# Tuning a nanobody against a bacterial UBC core domain

Our target is a bacterial UBC core domain-containing protein, possibly just one domain of it. The site is largely helical, a hydrophobic patch bordered by polar and charged side chains.

Here is the target: MTPEVEIAIAELKQVFAEHKIDVDPEDQGGAYVVVHDLGIGERYTPSQTWVGFTINFQYPRSDVYPHFIDPDIHRFDGAGFGQGISGPINWHNRNAIQISRRSNHWNPTHDTAAIKLLKVLEWIRKQ

And here is our starting nanobody: DVQLQASGGGSVQAGGSLRLSCVASQNLDNFLVLGWYRQVPGSQRERVALIVGEYTFYAGSVEGRFTISRDNAKNSIYLQMNNLKPEDSAVYYCRAGRTDTYWGQGTQVTVSS

Folding the sequences together gives this model.
């Protein structure tokens, strides 16, 4: 992993200290990351999911995008998923639903993988 | 080298209020995570409140009663504790970190019924 990706992993472990985190190095210096047991709110059943994402070797110059969740998640009200959610798809040997929340104004000096995951979780909870 | 100095603990009757303060030896913008934890003897330290960037998080047992805040000019993190209950009695520790974790030495809070 690049030094910047290692810093991102350390930051994720600080922010999500109560969660299991799986990290697999990516060949070019990135990482595949899964954070377990994240709450997505009562609009969904189950109301918790793992969340997976790839941190590209060019991070922090590149956005952290997209994210992946458990394909068994569905809305409690039975409605379909909205814009920006698609699947099922295979990601890093997992069946998943893809969440496509590209940052409009990714700032390499301030935006981190940990903060991006918090933004994506907030967005999911409001859908 | 990061030092955190916690203060503001004390004894109060149930329903009362306290404000904890934690002064950092560095600018708070050097950290990603700022927080307050508490520990009762014989138990593990548990999270009470956390600031991560623009986000705040609270333990369910304190939500609506406690408010975490920061003052960058004073390098200080605060925990306003209202409507205190006997089960809130603990040593409270402030935390700051980005890739490493730093802890204050703790301040005792005692709530009598």
């Amino acid at each position: 992993m690049t030094p910047e990706v290692e810093i991102a992993i350390a930051e994720l472990k600080q922010v999500f200290a109560e969660h299991k985190i799986d990290v697999d190095p990516e060949d070019q210096g990135g990482a595949y990351v899964v954070v377990h047991d994240l709450g997505i709110g009562e609009r969904y059943t189950p109301s918790q999911t793992w969340v997976g994402f790839t941190i590209n070797f060019q991070y922090p110059r590149s956005d952290v995008y997209p994210h992946f969740i458990d394909p068994d998640i569905h809305r409690f009200d039975g409605a379909g998923f909205g814009q920006g959610i698609s699947g099922p798809i295979n990601w890093h040997n997992r069946n998943a639903i893809q969440i496509s929340r590209r940052s409009n104004h990714w700032n390499p000096t301030h935006d981190t993988a940990a903060i991006k995951l918090l933004k994506v979780l907030e967005w999911i909870r409001k859908q | 080298d990061v030092q955190l100095q916690a203060s503001g603990g004390g004894s109060v009757q149930a329903g009362g209020s306290l404000r904890l303060s934690c002064v950092a030896s560095q600018n708070l913008d050097n950290f990603l995570v700022l927080g307050w934890y508490r520990q009762v003897p014989g138990s593990q330290r548990e999270r009470v409140a956390l600031i991560v960037g623009e986000y705040t998080f609270y333990a369910g047992s304190v939500e609506g009663r406690f408010t975490i805040s920061r003052d960058n000019a004073k390098n200080s993190i605060y925990l306003q504790m209202n409507n205190l209950k006997p089960e809130d009695s603990a040593v409270y520790y402030c935390r700051a970190g980005r890739t490493d974790t730093y802890w204050g030495q703790g301040t005792q809070v005692t709530v009598s019924s």

Numbering is sequential along each chain and follows no antibody scheme. All structures, and all verdicts on binding, are computed rather than measured.

At the outset, the binder's CDR1 lies against target E11, Q14, V15 and I115, its CDR2 covers target L118, and its CDR3 reaches target E11 and Q14. Each trial alters the running best, and only an improvement is carried forward.

## Trial 1: L32V, V33T, T99S

Following L32V, V33T and T99S, predicted binding falls sharply. Binder positions 32 and 33 stop packing against target V15, position 99 loses its backbone hydrogen bond to target Q14, and the pose shifts. Thinner hydrophobic cover may be responsible, though we cannot single out one substitution.

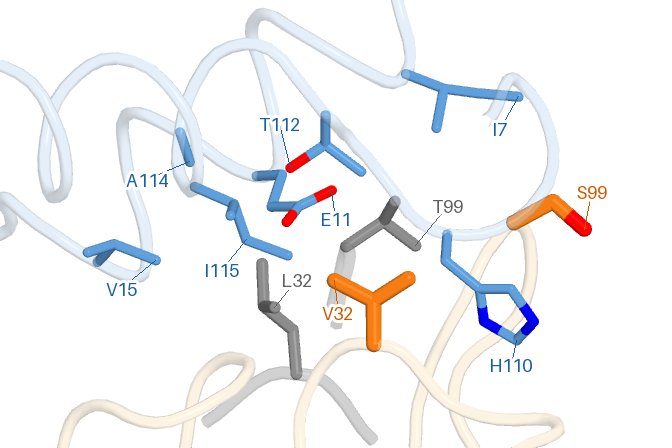
L32V and T99S near target I7, E11, V15 and I115, with old side chains gray, new ones orange and target residues blue. These views use one predicted model apiece and draw its polar contacts as dashes; the description keeps to bonds found in a majority of the models.

## Trial 2: F57H, G97A, R98N

As for F57H, G97A and R98N, the binder is predicted to bind better. H57 still rests on target L118, and its polar ring adds a hydrogen bond to target E122. Position 98 trades a salt bridge with target E11 for a backbone hydrogen bond to target Q14, which A97 only grazes. All three substitutions enter the running best.

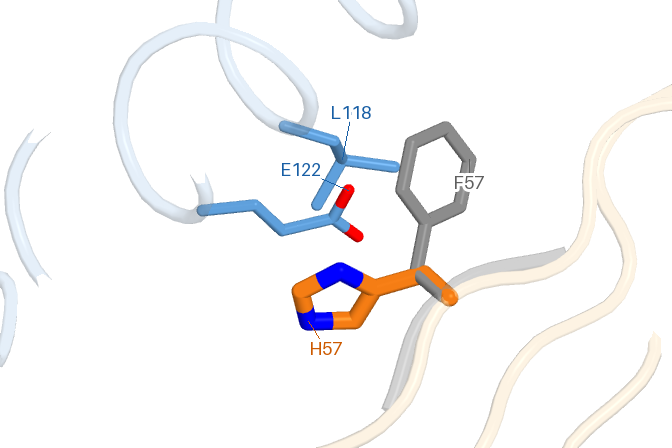
F57H beside target L118 and E122, with the old binder laid onto the new pose.

## Trial 3: R95Y

Judged against the running best, R95Y confers much weaker predicted binding. The arginine hydrogen-bonds to both the backbone and side chain of target Q14, which a rigid tyrosine probably cannot reproduce. The variant cannot be placed reliably on the target.

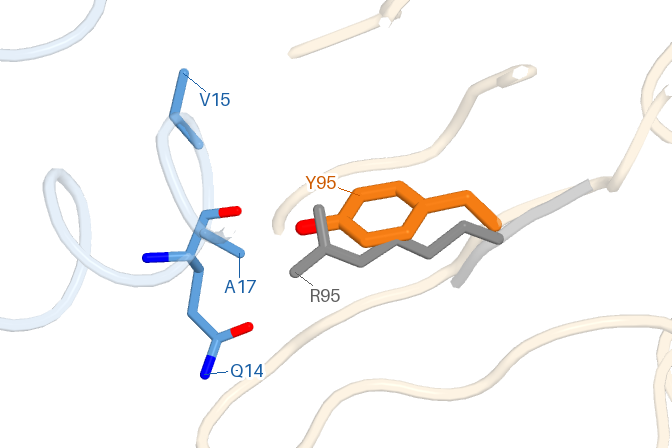
R95Y laid onto the earlier pose, near target Q14, V15 and A17.

## Trial 4: Y55D

Following Y55D, modelled binding drops steeply. The tyrosine lies against target I115, L118 and K119 and hydrogen-bonds to target E122. No dependable pose emerges with aspartate, which presumably sacrifices that packing and brings negative charge near a glutamate.

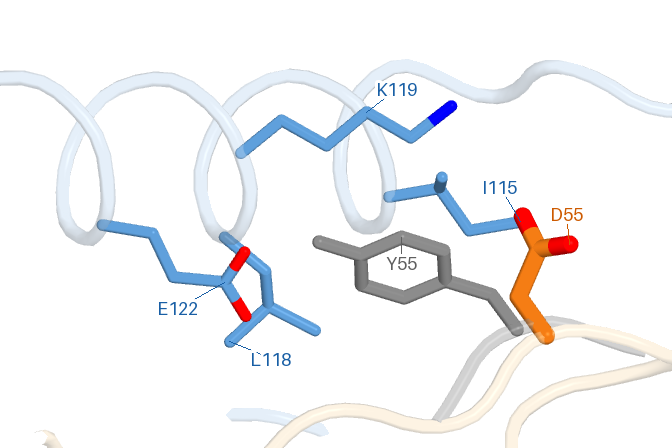
Y55D with target I115, L118, K119 and E122.

## Trial 5: Y58W

With Y58W, the binder is expected to bind worse. Either ring only brushes target R125, so local contacts explain little. Elsewhere, binder R47 loses its hydrogen bond to target H19.

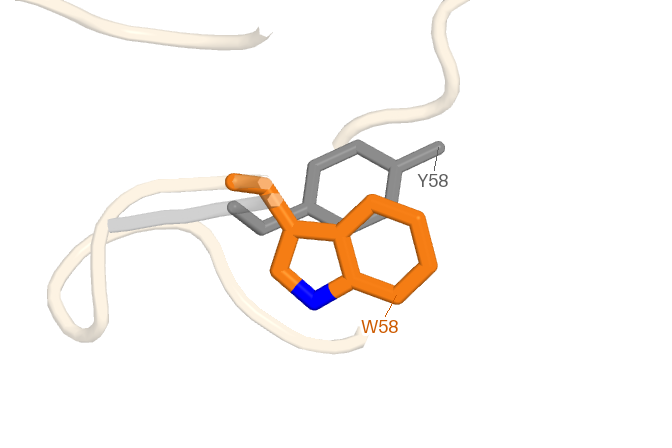
Y58W, with no target residue close enough to be drawn.

## Trial 6: H57F

Against the running best, H57F confers greatly diminished predicted binding. Phenylalanine still packs here but cannot hydrogen-bond to target E122, and binder Y55 loses its own bond to that glutamate. This isolated reversal suggests that histidine contributes to the gain in trial 2.

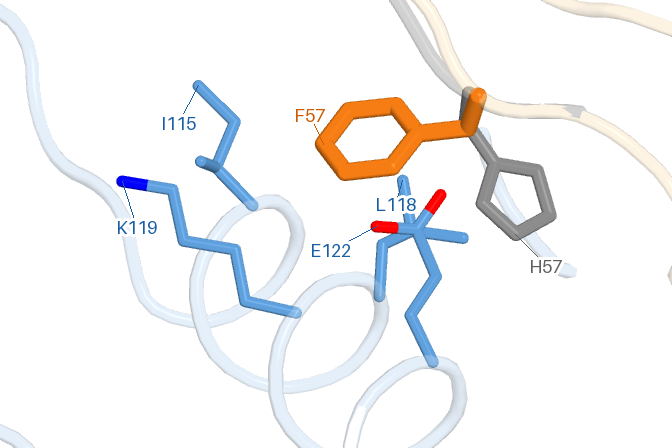
H57F among target I115, L118, K119 and E122.

## Trial 7: H57F, D100S, T101S

Following H57F, D100S and T101S, computed binding is reduced. The hydrogen bonds from binder positions 55 and 57 to target E122 disappear again, and S101 fails to keep threonine's bond to target Q14. Position 100 stays marginal. The contacts leave unclear why this loss is milder than with H57F alone.

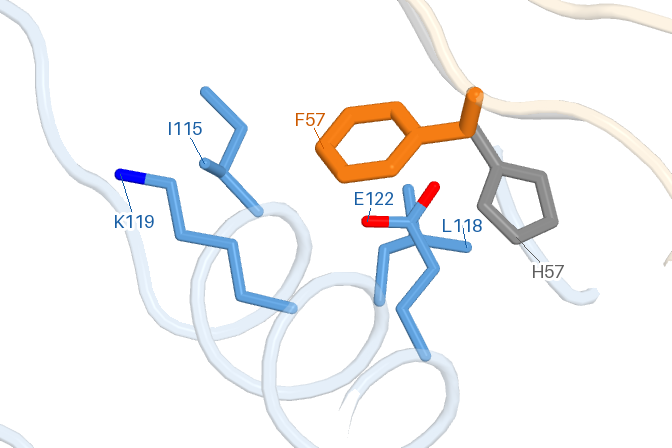
H57F facing target I115, L118, K119 and E122.

## Trial 8: L32F, E54S, T101V

As for L32F, E54S and T101V, predicted binding ends up worse. F32 gains packing against target A10 and E11, but V101 lacks the hydroxyl that bonds to target Q14, and binder H57 loses its bond to target E122. Position 54 has little contact either way.

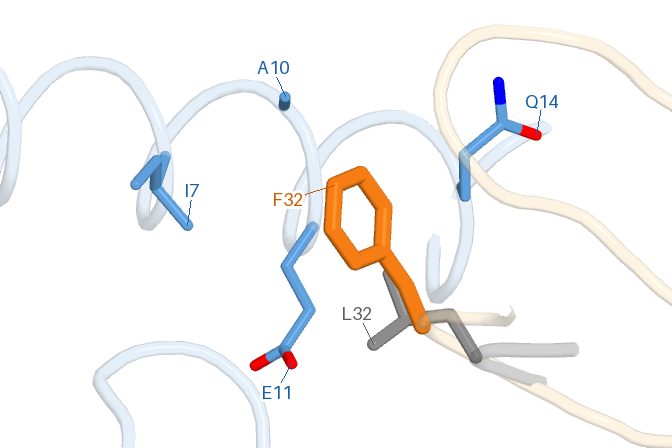
L32F near target I7, A10, E11 and Q14.

## Trial 9: G53R

Judged against the running best, G53R confers improved predicted binding. Glycine makes no lasting contact, whereas arginine forms a salt bridge with target E11 and leans on target T112. Its reach and positive charge seem to suit this acidic edge. The backbone of binder Y58 also gains a hydrogen bond to target R125. We carry G53R forward.

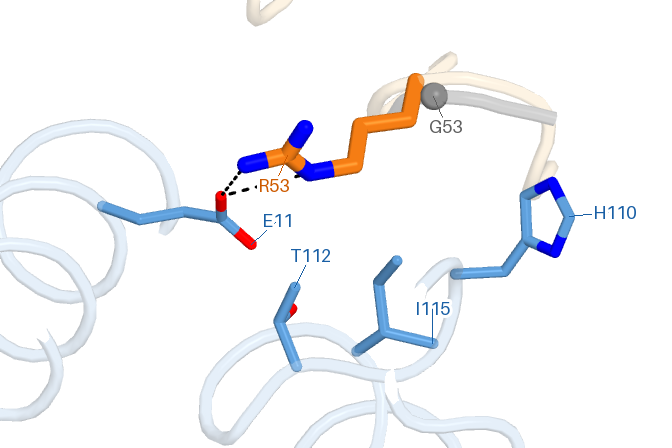
G53R with target E11, H110, T112 and I115.

## Trial 10: L32D, V52L, R95I

Following L32D, V52L and R95I, modelled binding is far weaker. D32 hardly meets target E11, perhaps because like charges repel. L52 keeps target I115 but loses target V15, and the nonpolar I95 gives up the hydrogen bonds to target Q14. Any of these could contribute.

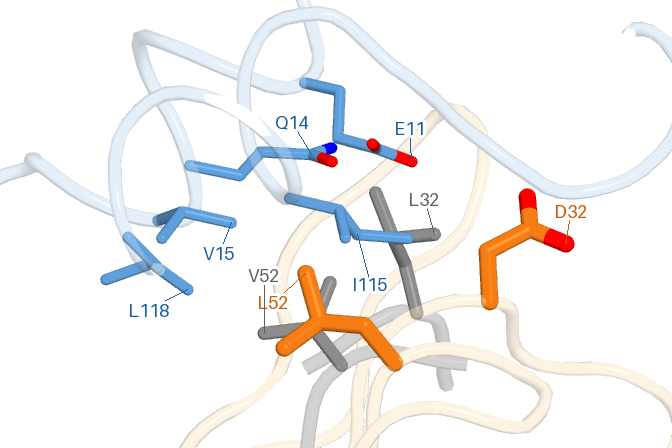
V52L and L32D near target E11, V15 and I115.

## Trial 11: L32S, H57V, D100H

With L32S, H57V and D100H, the binder is predicted to bind far worse. V57 retains target L118 but no longer engages target E122. The small S32 makes only glancing contact with target E11, and neighbouring binder V33 loses its packing. H100 remains peripheral.

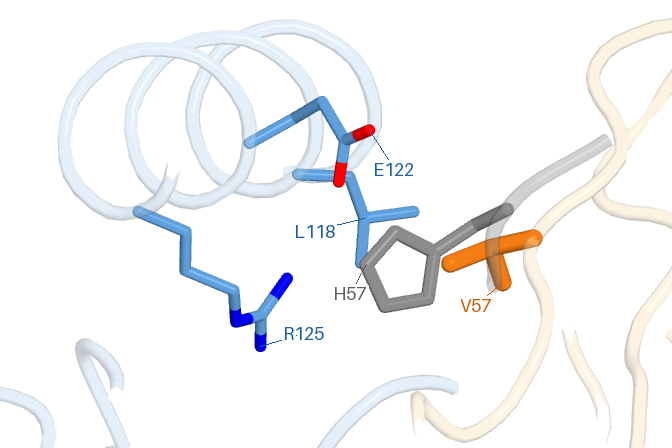
H57V beside target L118, E122 and R125.

## Trial 12: V52H, R53H, Y55N

Compared with the running best, V52H, R53H and Y55N confer much poorer computed binding. H52 gains a hydrogen bond to target E11, but H53 loses the salt bridge there, and N55 keeps none of tyrosine's contacts. The new bond apparently cannot repay those losses.

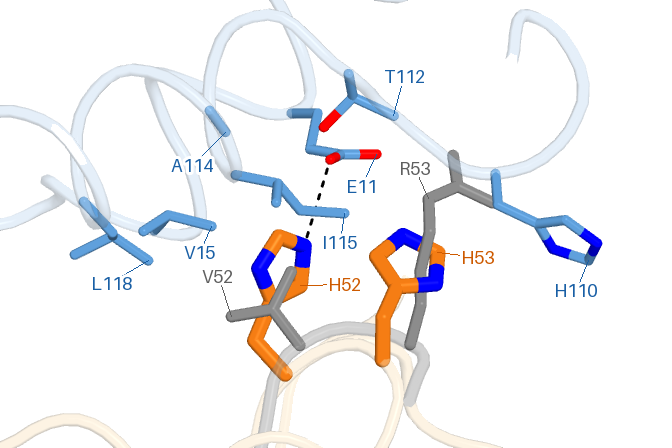
V52H and R53H near target E11, V15, T112 and I115.

## Trial 13: R53K, H57F, T101S

Following R53K, H57F and T101S, predicted binding declines. Lysine keeps the positive charge, yet settles against target H110 and I115 without bridging to target E11. Hydrogen bonds to target E122 and Q14 go as well, so lysine's own cost is unknown.

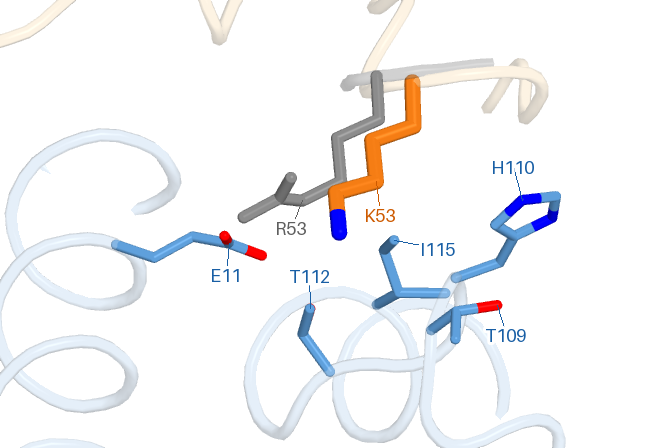
R53K with target E11, H110, T112 and I115.

## Trial 14: V52I

As for V52I, the binder is expected to bind far worse. Isoleucine keeps target V15 and I115 and even adds target E11. However, binder V33 loses target V15, and binder R47 loses its salt bridge with target E18. The extra bulk may disturb a snug fit.

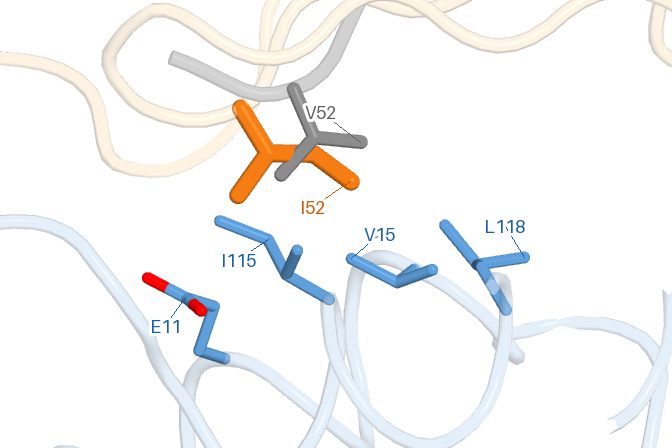
V52I among target E11, V15, I115 and L118.

## Trial 15: R95S

Judged against the running best, R95S confers diminished predicted binding. Serine appears too short to replace arginine's hydrogen bonds to target Q14. Binder T101 loses its bond there too, hinting that these contacts support one another.

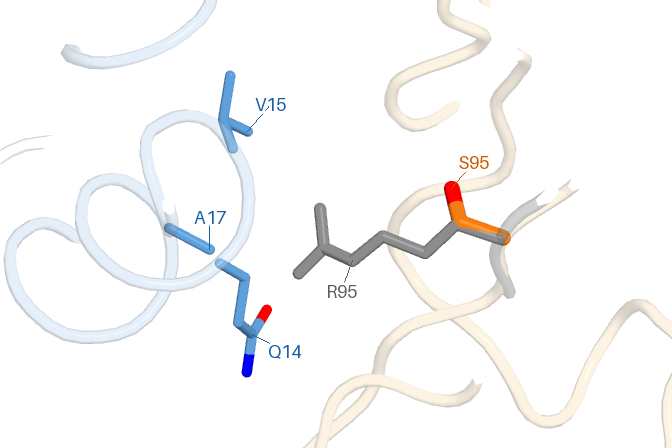
R95S near target Q14, V15 and A17.

## Trial 16: Y58E, R95S, T99N

Following Y58E, R95S and T99N, computed binding is greatly reduced. Position 58 loses its backbone bond to target R125, while positions 95 and 99 stop bonding to target Q14. The drop exceeds that for R95S alone, suggesting an added cost from one or both companions.

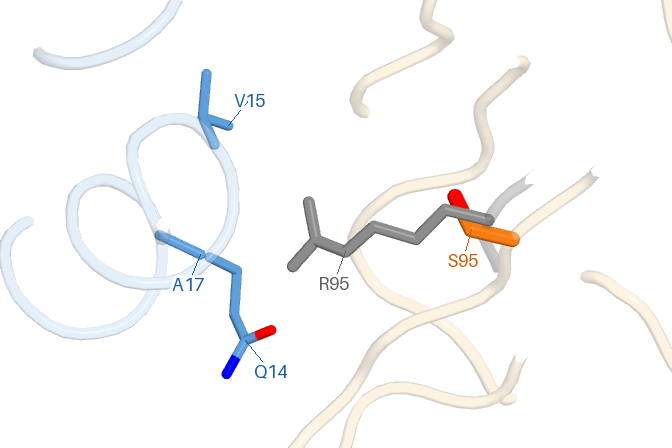
R95S alongside target Q14, V15 and A17.

## Trial 17: L32I

With L32I, the binder is predicted to bind about as well as before. Isoleucine rests against target E11 as leucine does, consistent with their similar size and chemistry. The running best keeps L32.

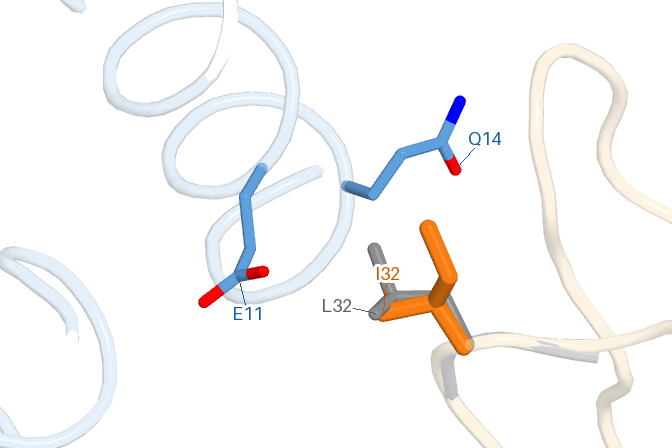
L32I beside target E11 and Q14.

## Trial 18: H57F

Against the running best, which now carries R53, H57F confers weaker modelled binding. Position 57 again loses its hydrogen bond to target E122, and binder Y55 leaves target L118 and E122 to bond with target D111. The preference for histidine thus holds in both backgrounds.

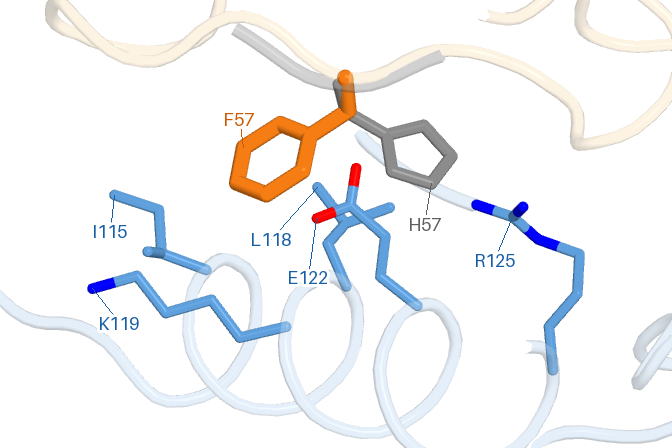
H57F with target L118, K119, E122 and R125.

## Trial 19: L50P, Y55W, R95G

Following L50P, Y55W and R95G, predicted binding falls sharply. We have no trustworthy pose to inspect. Plausibly, glycine forfeits the bonds to target Q14, tryptophan fits poorly in tyrosine's place, or proline distorts the backbone at a position that otherwise only skims target V15.

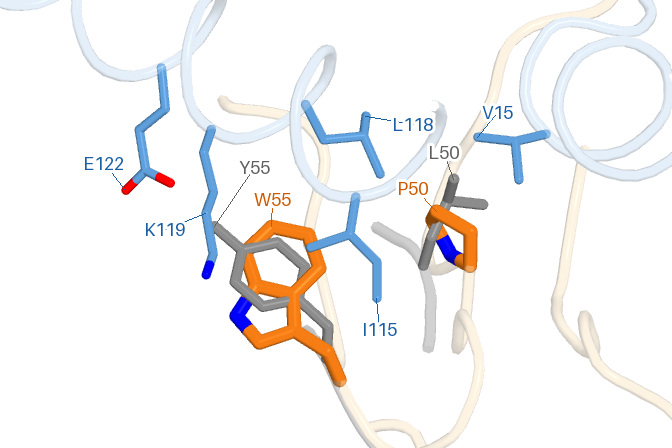
Y55W and L50P near target V15, I115, L118 and E122.

## The resulting design

The best design comes from trial 9 and carries G53R, F57H, G97A and R98N. It is predicted to bind far better than the start, with a confidently modelled interface.

Its sequence is: DVQLQASGGGSVQAGGSLRLSCVASQNLDNFLVLGWYRQVPGSQRERVALIVREYTHYAGSVEGRFTISRDNAKNSIYLQMNNLKPEDSAVYYCRAANTDTYWGQGTQVTVSS

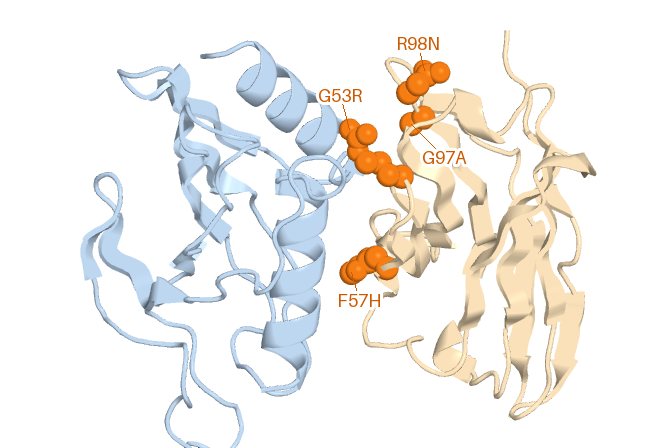
The whole final complex, with the target pale blue, the binder pale orange and side chains that differ from the start as orange spheres.

## What this target wants

So what do the predictions favor? They favor close packing on target V15, I115 and L118, with polar partners around that patch. In the binder's CDR2, this means a compact valine at 52, an arginine at 53 reaching target E11, and tyrosine at 55 with histidine at 57, rings that both pack and hydrogen-bond to target E122.

In CDR3, they favor a long hydrogen-bond donor, arginine, at 95 for target Q14, accompanied by binder T101 and the backbone at 98 and 99. Binder V33 adds packing, and position 32 accepts leucine or isoleucine. Framework R47 forms a salt bridge with target E18, as framework E63 does with target R125 and K126, though neither position is varied here.

The predictions argue against phenylalanine at 57, aspartate at 55, tryptophan at 58, and serine or tyrosine at 95. They also warn against enlarging V52, where even one extra carbon adds a local contact while the wider interface suffers.